The target is a bacterial DUF3775 domain-containing protein.

Target sequence: MRDELLPFLAENDPDARFLNAHFSTDPEETGAELDRRTARELQALAADLHPRSLHALAWRYRHGDDVPADHAKFKDLLAAAALLGNKPARQDLAHILERDLGLSGLGKRFPRNEDE

Starting binder sequence: SKEEKKKFLKKLIKIFEKEVDEVKKSMEEKGEDDKEENEEALDRLIDKLEALALMIVKDEDKEEISKQIEKAEQSGKLSDIKKVVKKLEKLVD

The two are predicted to dock like this:
């Protein structure tokens, strides 16, 4: 329930802000208006280096979802999320390293998947 | 932009340096009593150092930096991690 977030939102908790950014809170808000608000909130959270938001924003730049597509931003935000402890971002980064860099020394600590 | 990326990378470097210092302080306070915990903390630092290097290091420097990171991993010395961070700082500039 969104009401359960209210005490944490009052404390400006970034995980609560992340969850809240995806809820429709205004019955007159269109889906497009919600999507733009979500993107703005993710950008604000990512600017505060919130790892889950950095990861989510990275994929928005990969696909151009409410932001212009930008592969350089995708990779940088993904690496930042991984550096700051986001486990899904770390896994995503390992896959990119194998495809883009092959098996360079910089990629040897990330897990390798099976070769295709 | 290139200037925005430099500012972003410098901020991440500062955050990582603070984390290295916090790990150093924790290891000094606890000593060798928590060997497994210290090894896990070092592994996390090495993983993060690699992520930082991937954002900064160009193809011509990859082999050298990879060898330095491997040395830091094998030595387990925070000073070796700090040496790599200083090199990454110069490469951002």
């Amino acid at each position: 329930m969104r009401d359960e977030l209210l005490p944490f939102l009052a404390e400006n908790d970034p995980d609560a802000r992340f969850l809240n950014a995806h809820f429709s809170t205004d019955p007159e808000e269109t889906g497009a208006e919600l999507d733009r608000r979500t993107a703005r909130e993710l950008q604000a959270l990512a600017a505060d280096l919130h790892p889950r938001s950095l990861h989510a924003l990275a994929w928005r730049y990969r696909h151009g979802d409410d932001v212009p597509a930008d592969h350089a931003k995708f990779k940088d935000l993904l690496a930042a999320a991984a550096l700051l402890g986001n486990k899904p971002a770390r896994q995503d980064l390992a896959h990119i390293l194998e495809r883009d860099l092959g098996l360079s020394g910089l990629g040897k600590r990330f897990p390798r998947n099976e070769d295709e | 932009s290139k200037e925005e990326k430099k500012k972003f990378l410098k901020k991440l470097i500062k955050i990582f340096e603070k984390e290295v210092d916090e790990v150093k302080k924790s290891m000094e306070e606890k000593g060798e009593d928590d060997k497994e915990e210290n090894e896990e903390a070092l592994d996390r630092l090495i993983d993060k150092l690699e992520a930082l290097a991937l954002m900064i290091v160009k193809d011509e420097d990859k082999e050298e930096i990879s060898k330095q990171i491997e040395k830091a991993e094998q030595s387990g010395k925070l000073s070796d991690i700090k040496k790599v961070v200083k090199k990454l700082e110069k490469l951002v500039d």

Every structure and every effect on binding described here comes from computation, and none was measured.

## Mutant 1: Leu54→Pro

The starting binder was the first baseline, the design each mutant had to beat. Its Leu54, in helix 2, packed against target Leu93 and Leu97. Proline here was predicted to impair binding severely, and no reliable complex emerged. Proline lacks the amide hydrogen a helix needs, so it probably distorted helix 2 while also removing a hydrophobic contact.

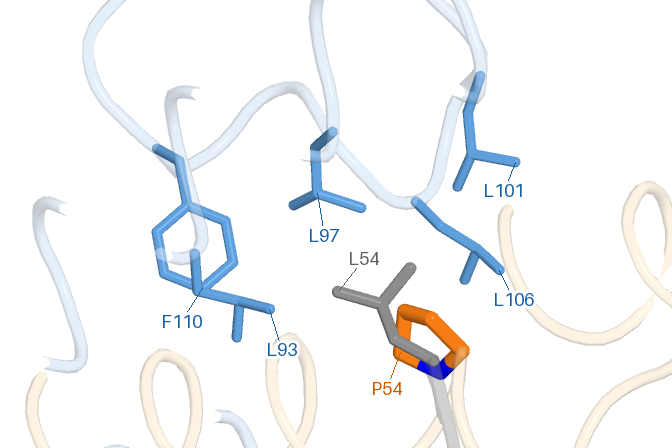
Leu54→Pro overlaid on the baseline pose near target Leu93 and Leu97, with the old side chain gray, the new one orange and target residues blue. In every panel, a dashed line is a polar contact in that particular model; the text follows the consensus of the predictions, so the two can differ.

## Mutant 2: Ala51→Gln

Binder Ala51, also in helix 2, rested against target Leu83. The calculation disfavored glutamine and left the binder's placement uncertain. A longer, polar side chain may not fit where a methyl group met a hydrophobic surface.

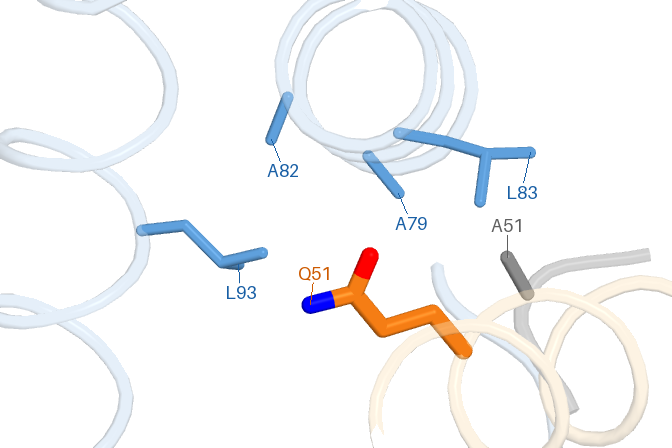
Ala51→Gln with target Ala79, Ala82, Leu83 and Leu93.

## Mutant 3: Ile46→Tyr and Lys48→Glu

In binder helix 2, Ile46 had no stable target contact, while Lys48 lay against target Leu83. The pair was computed to be unfavorable and gave no dependable binding mode. Glutamate reverses the charge and offers less hydrocarbon to Leu83, but the tyrosine could equally have been responsible.

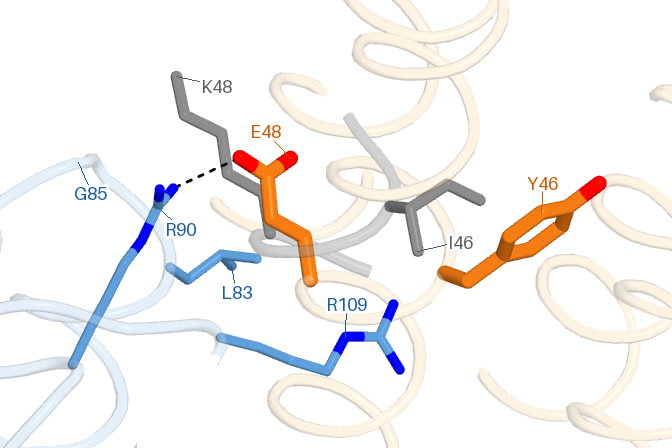
Ile46→Tyr and Lys48→Glu with target Leu83, Arg90 and Arg109.

## Mutant 4: Ile46→Tyr and Lys48→Tyr

Here the same tyrosine at binder position 46 came with an aromatic replacement for Lys48, the neighbor of target Leu83. Binding was predicted to suffer, and the docking was again uncertain. Both double mutants shared Tyr46 and lost Lys48, so the two possible causes could not be separated.

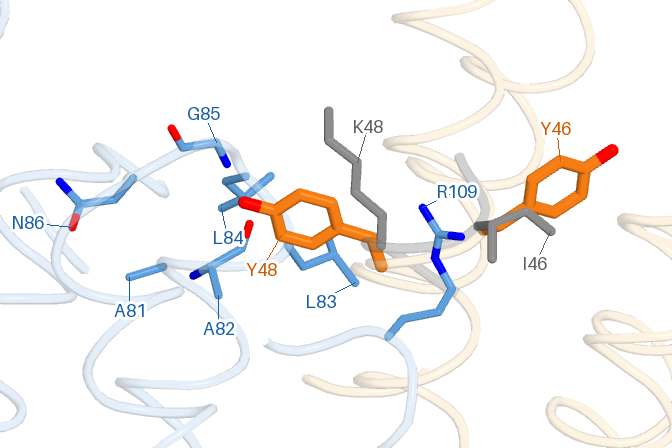
Ile46→Tyr and Lys48→Tyr overlaid on the baseline pose near target Leu83 and Arg109.

## Mutant 5: Asp43→Gln

Asp43, in binder helix 2, had no regular partner on the target. Glutamine left predicted binding essentially unchanged and was not kept. It only grazed target Arg109, apparently too lightly to matter.

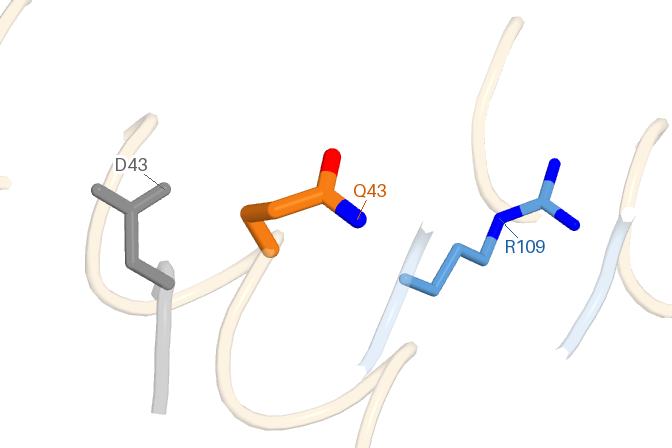
Asp43→Gln with target Arg109.

## Mutant 6: Lys5→Leu

Lys5, in binder helix 1, formed a salt bridge with target Asp76. Leucine was computed to be unfavorable, and the complex became poorly defined. A hydrocarbon side chain cannot pair with a carboxylate, which likely explains the loss.

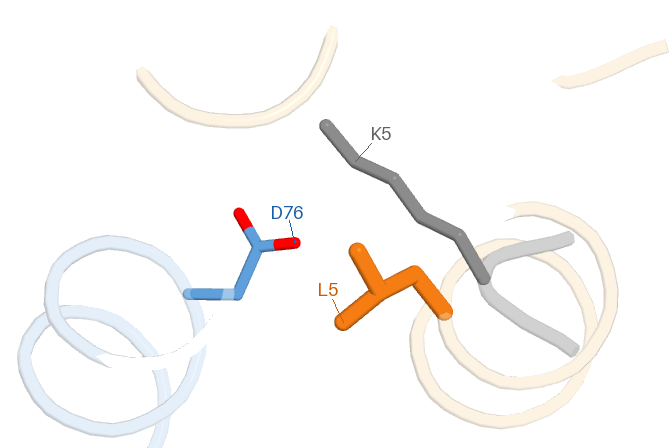
Lys5→Leu overlaid on the baseline pose beside target Asp76.

## Mutant 7: Ala51→Pro

Proline replaced the small binder residue that touched target Leu83. This was disfavored by the calculation, with no trustworthy placement for the binder. Together with the glutamine result, it suggests that position 51 needs a residue both compact and comfortable in a helix.

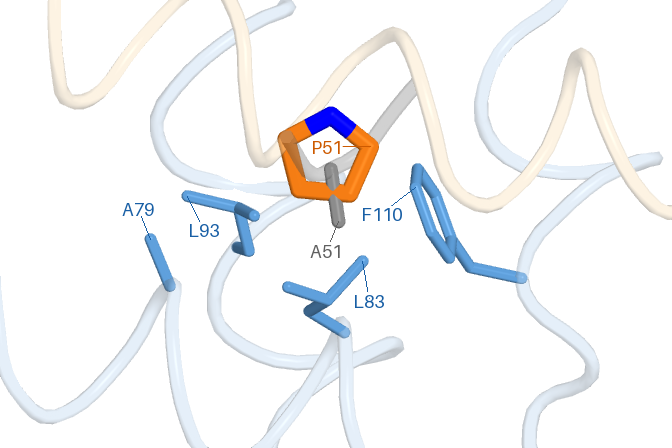
Ala51→Pro with target Ala79, Leu83, Leu93 and Phe110.

## Mutant 8: Lys5→Trp

A large aromatic ring took the place of the binder lysine paired with target Asp76. The mutation was predicted to impair binding, and its contacts could not be assigned reliably. Extra surface seemingly did not make up for the missing charge.

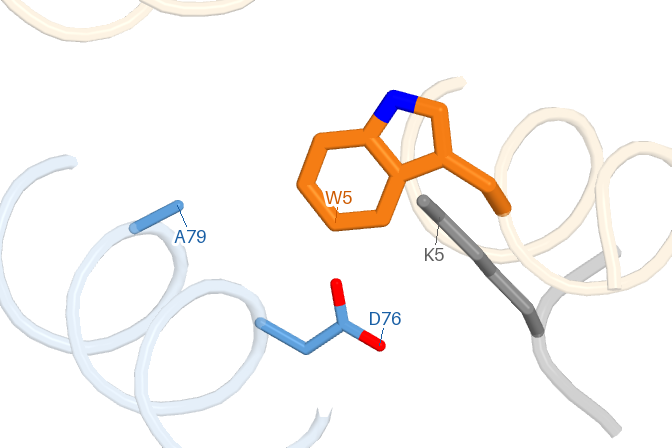
Lys5→Trp with target Asp76 and Ala79.

## Mutant 9: Lys5→Glu

This mutation reversed the charge on the binder's side of the salt bridge to target Asp76. The calculation disfavored it and found no convincing complex. The ion pair was no longer possible, and two nearby carboxylates may also have repelled each other.

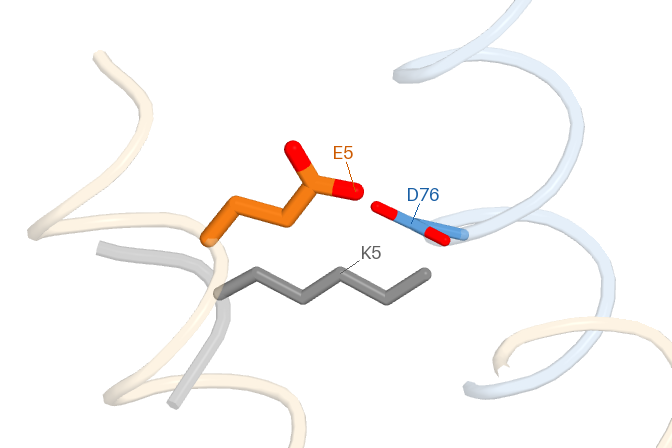
Lys5→Glu with target Asp76.

## Mutant 10: Lys62→Leu

Lys62, in binder helix 3, only brushed target Leu101. Leucine was computed to be unfavorable, leaving the binding mode unresolved. So light a starting contact does not explain the result.

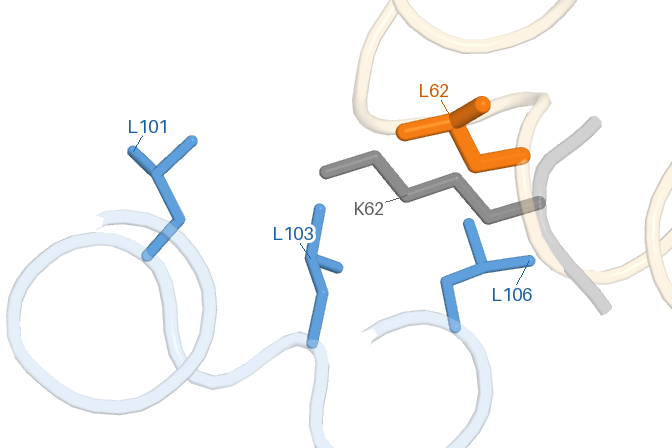
Lys62→Leu with target Leu101, Leu103 and Leu106.

## Mutant 11: Lys5→Ser

Serine put a small polar group where binder Lys5 had reached target Asp76. Predicted binding worsened, and no clear docking arrangement appeared. Hydrophobic, aromatic, acidic and small polar replacements had now all lost ground, pointing to the positive charge as the feature that mattered.

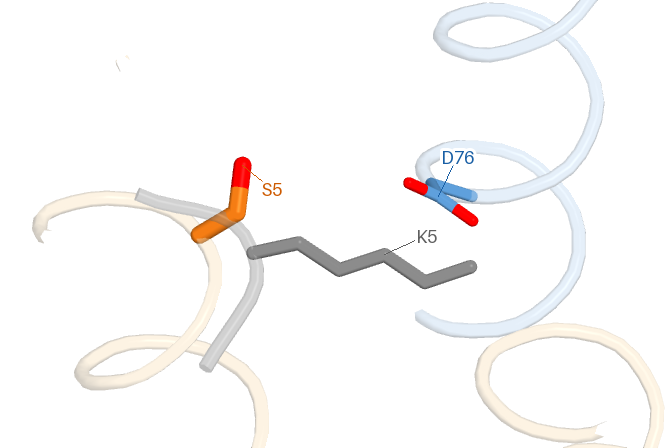
Lys5→Ser with target Asp76.

## Mutant 12: Arg44→Glu and Gln74→Lys

Neither binder Arg44, in helix 2, nor Gln74, in helix 3, touched the target consistently. The calculation favored the pair, and this mutant became the baseline.

Glu44 formed a salt bridge with target Arg90, while Lys74 still lacked a stable partner. The binder shifted, and its Ala51 lost contact with target Leu83. Placing an acid instead of a base near Arg90 is a plausible source of the gain, but neither mutation was tested alone.

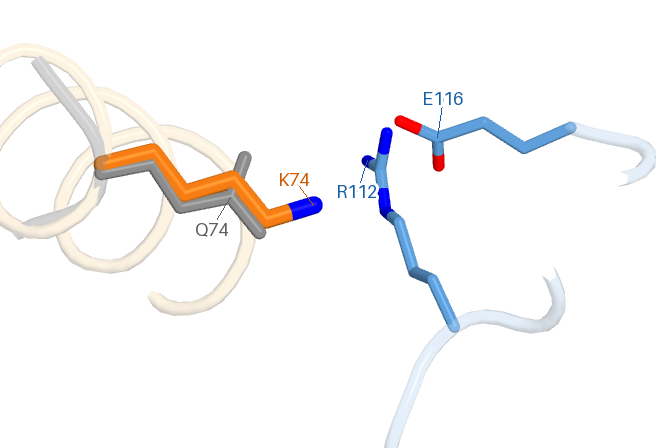
Gln74→Lys near target Arg112 and Glu116, with the previous binder overlaid on the new pose.

## Mutant 13: Leu52→Asn

Leu52, in binder helix 2, packed against target Leu83. Asparagine was computed to be strongly unfavorable and yielded no credible complex. It probably broke up a leucine-to-leucine contact with a polar amide, and it is a poor helix former as well.

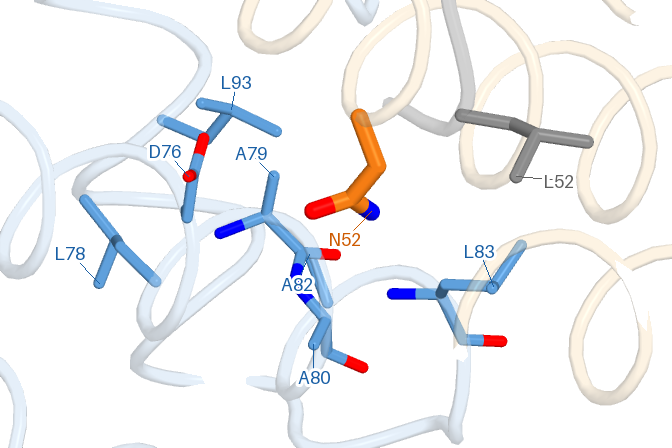
Leu52→Asn overlaid on the baseline pose near target Ala79, Ala80 and Leu83.

## Mutant 14: Lys11→Arg

Lys11, in binder helix 1, leaned on target Leu49. Arginine was predicted to improve binding and was carried forward.

It kept the Leu49 contact and added a hydrogen bond to the backbone of target Ala47, likely helped by the reach and extra donors of its guanidinium group. The binder also repositioned: its Ala51 regained target Leu83, its Ile69 met target Leu106, and its Glu73 paired with target Arg109. Those contacts may have shared in the gain.

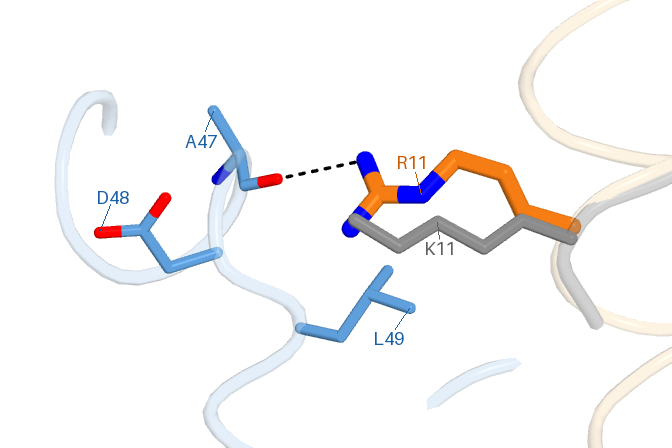
Lys11→Arg with target Ala47, Asp48 and Leu49.

## Mutant 15: Asp47→Phe

In this baseline, Asp47 in binder helix 2 formed salt bridges with target Arg90 and Arg109. Phenylalanine was computed to be favorable and joined the baseline.

The ring packed against target Ala82, Arg90 and Phe110, while binder Leu12 and Ile69 lost contact with target Leu83 and Leu106, respectively. Burying nonpolar surface apparently outweighed the lost ion pairs, perhaps because binder Glu44 and Glu73 already offered partners for those arginines.

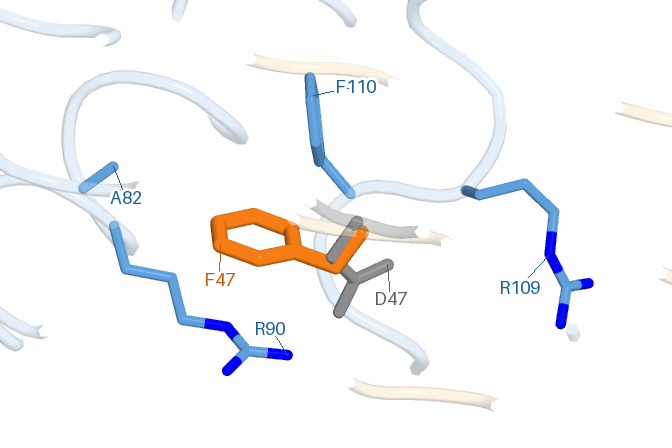
Asp47→Phe with target Ala82, Arg90, Arg109 and Phe110.

## Mutant 16: Lys48→Arg

Binder Lys48, lying against target Leu83, was now changed on its own. The calculation was about neutral toward arginine, so lysine stayed.

Arg48 kept the packing and hydrogen-bonded to the Leu83 backbone, and a shift brought binder Leu12 and Phe16 against that same target residue. These additions brought no clear benefit, suggesting that either long, basic side chain serves here.

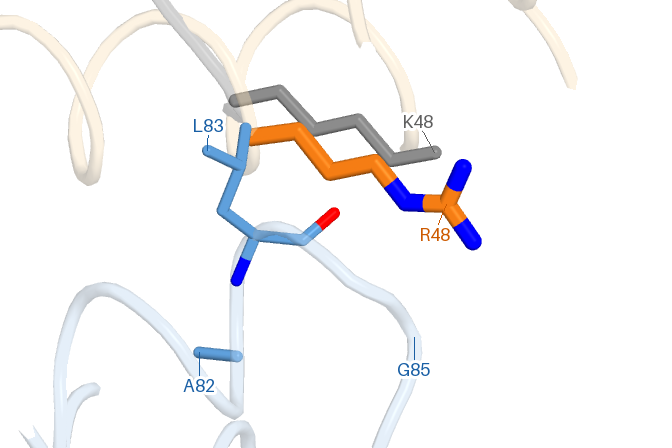
Lys48→Arg with target Ala82, Leu83 and Gly85.

## Mutant 17: Glu19→Gln

Glu19, in binder helix 1, made no lasting contact with the target. Predicted binding hardly moved with glutamine, and the baseline stood. The binder shifted and the new amide hydrogen-bonded to the backbone of target Leu83, but that bond may simply have replaced one to water.

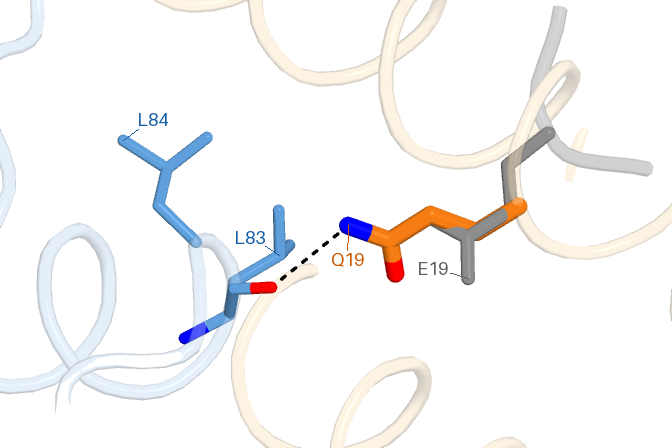
Glu19→Gln with target Leu83 and Leu84.

## Mutant 18: Ser66→Val

Ser66, in binder helix 3, made only glancing contact with target Gly105 and Leu106. Valine was favored by the calculation, giving a new baseline.

Val66 packed against target Leu101 and Leu103. As the binder resettled, its Phe47 and Glu50 reached target Leu97, and its Leu54 reached target Ile96. A nonpolar side chain probably suited this leucine-rich patch better than a hydroxyl did.

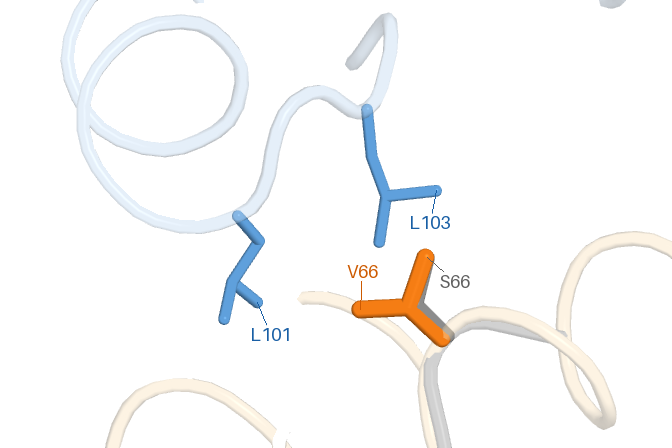
Ser66→Val beside target Leu101 and Leu103, with the previous binder overlaid on the new pose.

## Mutant 19: Glu70→Lys

Glu70, in binder helix 3, rested on target Leu103. Reversing its charge made no appreciable difference to computed binding, and glutamate was retained. Lysine touched the same leucine, so the contact probably relied on the hydrocarbon portion common to both side chains.

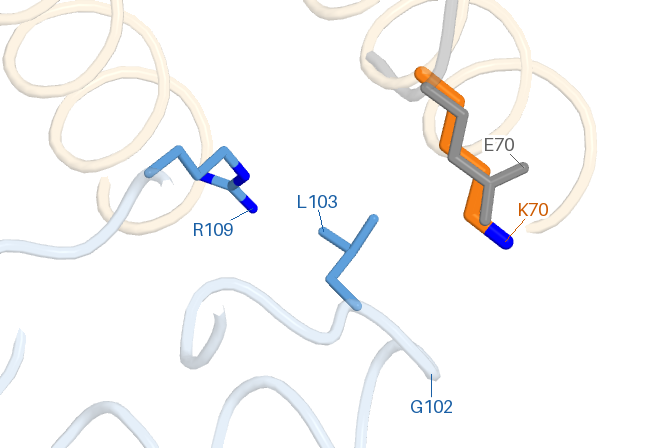
Glu70→Lys with target Gly102, Leu103 and Arg109.

## What the target wants

The best design was mutant 18, carrying Lys11→Arg, Arg44→Glu, Asp47→Phe, Ser66→Val and Gln74→Lys. It was predicted to bind far better than the starting binder, with a confidently modelled interface.

Final binder sequence: SKEEKKKFLKRLIKIFEKEVDEVKKSMEEKGEDDKEENEEALDELIFKLEALALMIVKDEDKEEIVKQIEKAEKSGKLSDIKKVVKKLEKLVD

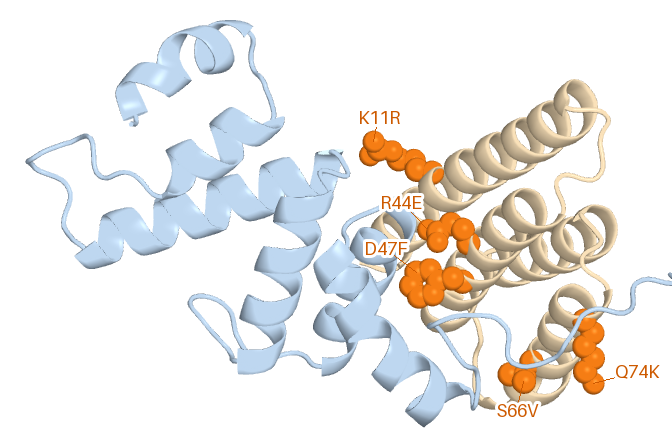
The final complex, with the target pale blue, the binder pale orange and side chains that differ from the start as orange spheres.

The predictions favored a hydrophobic center built on binder helix 2. Phe47 covered target Ala82, Arg90, Leu93, Leu97 and Gly105, and a compact Ala51 sat against target Ala79. Binder Leu52 met target Leu83, while binder Leu54 met target Ile96, Leu97 and Leu101. A small nonpolar residue, Val66 in helix 3, extended the packing to target Leu101 and Leu103. Binder Phe8, Leu12, Ile15 and Met55 added hydrophobic contacts but were never varied.

Around that center, the calculations preferred lysine at binder position 5 for target Asp76, and arginine at 11 for the backbone of target Ala47. Lysine at 62, which ended up hydrogen-bonded to the backbone of target Asp100, was preferred over leucine. Position 48 accepted lysine or arginine, and position 70 either charge.

Acidic binder residues faced the target's arginines in the final model: Glu44 with Arg90, Glu39 and Asp43 with Arg112, and Glu73 with Arg109. Binder Lys35 paired with target Glu114, and binder Lys74 now touched target Phe110 and Asn113. The individual value of these contacts was not established.

The predictions argued against proline at binder positions 51 and 54, polar amides at 51 and 52, and removing the positive charge at 5. Tyrosine at 46 combined with glutamate or tyrosine at 48 was also disfavored. An added hydrogen bond did not guarantee a computed gain, and at position 47 aromatic packing was favored even at the cost of salt bridges.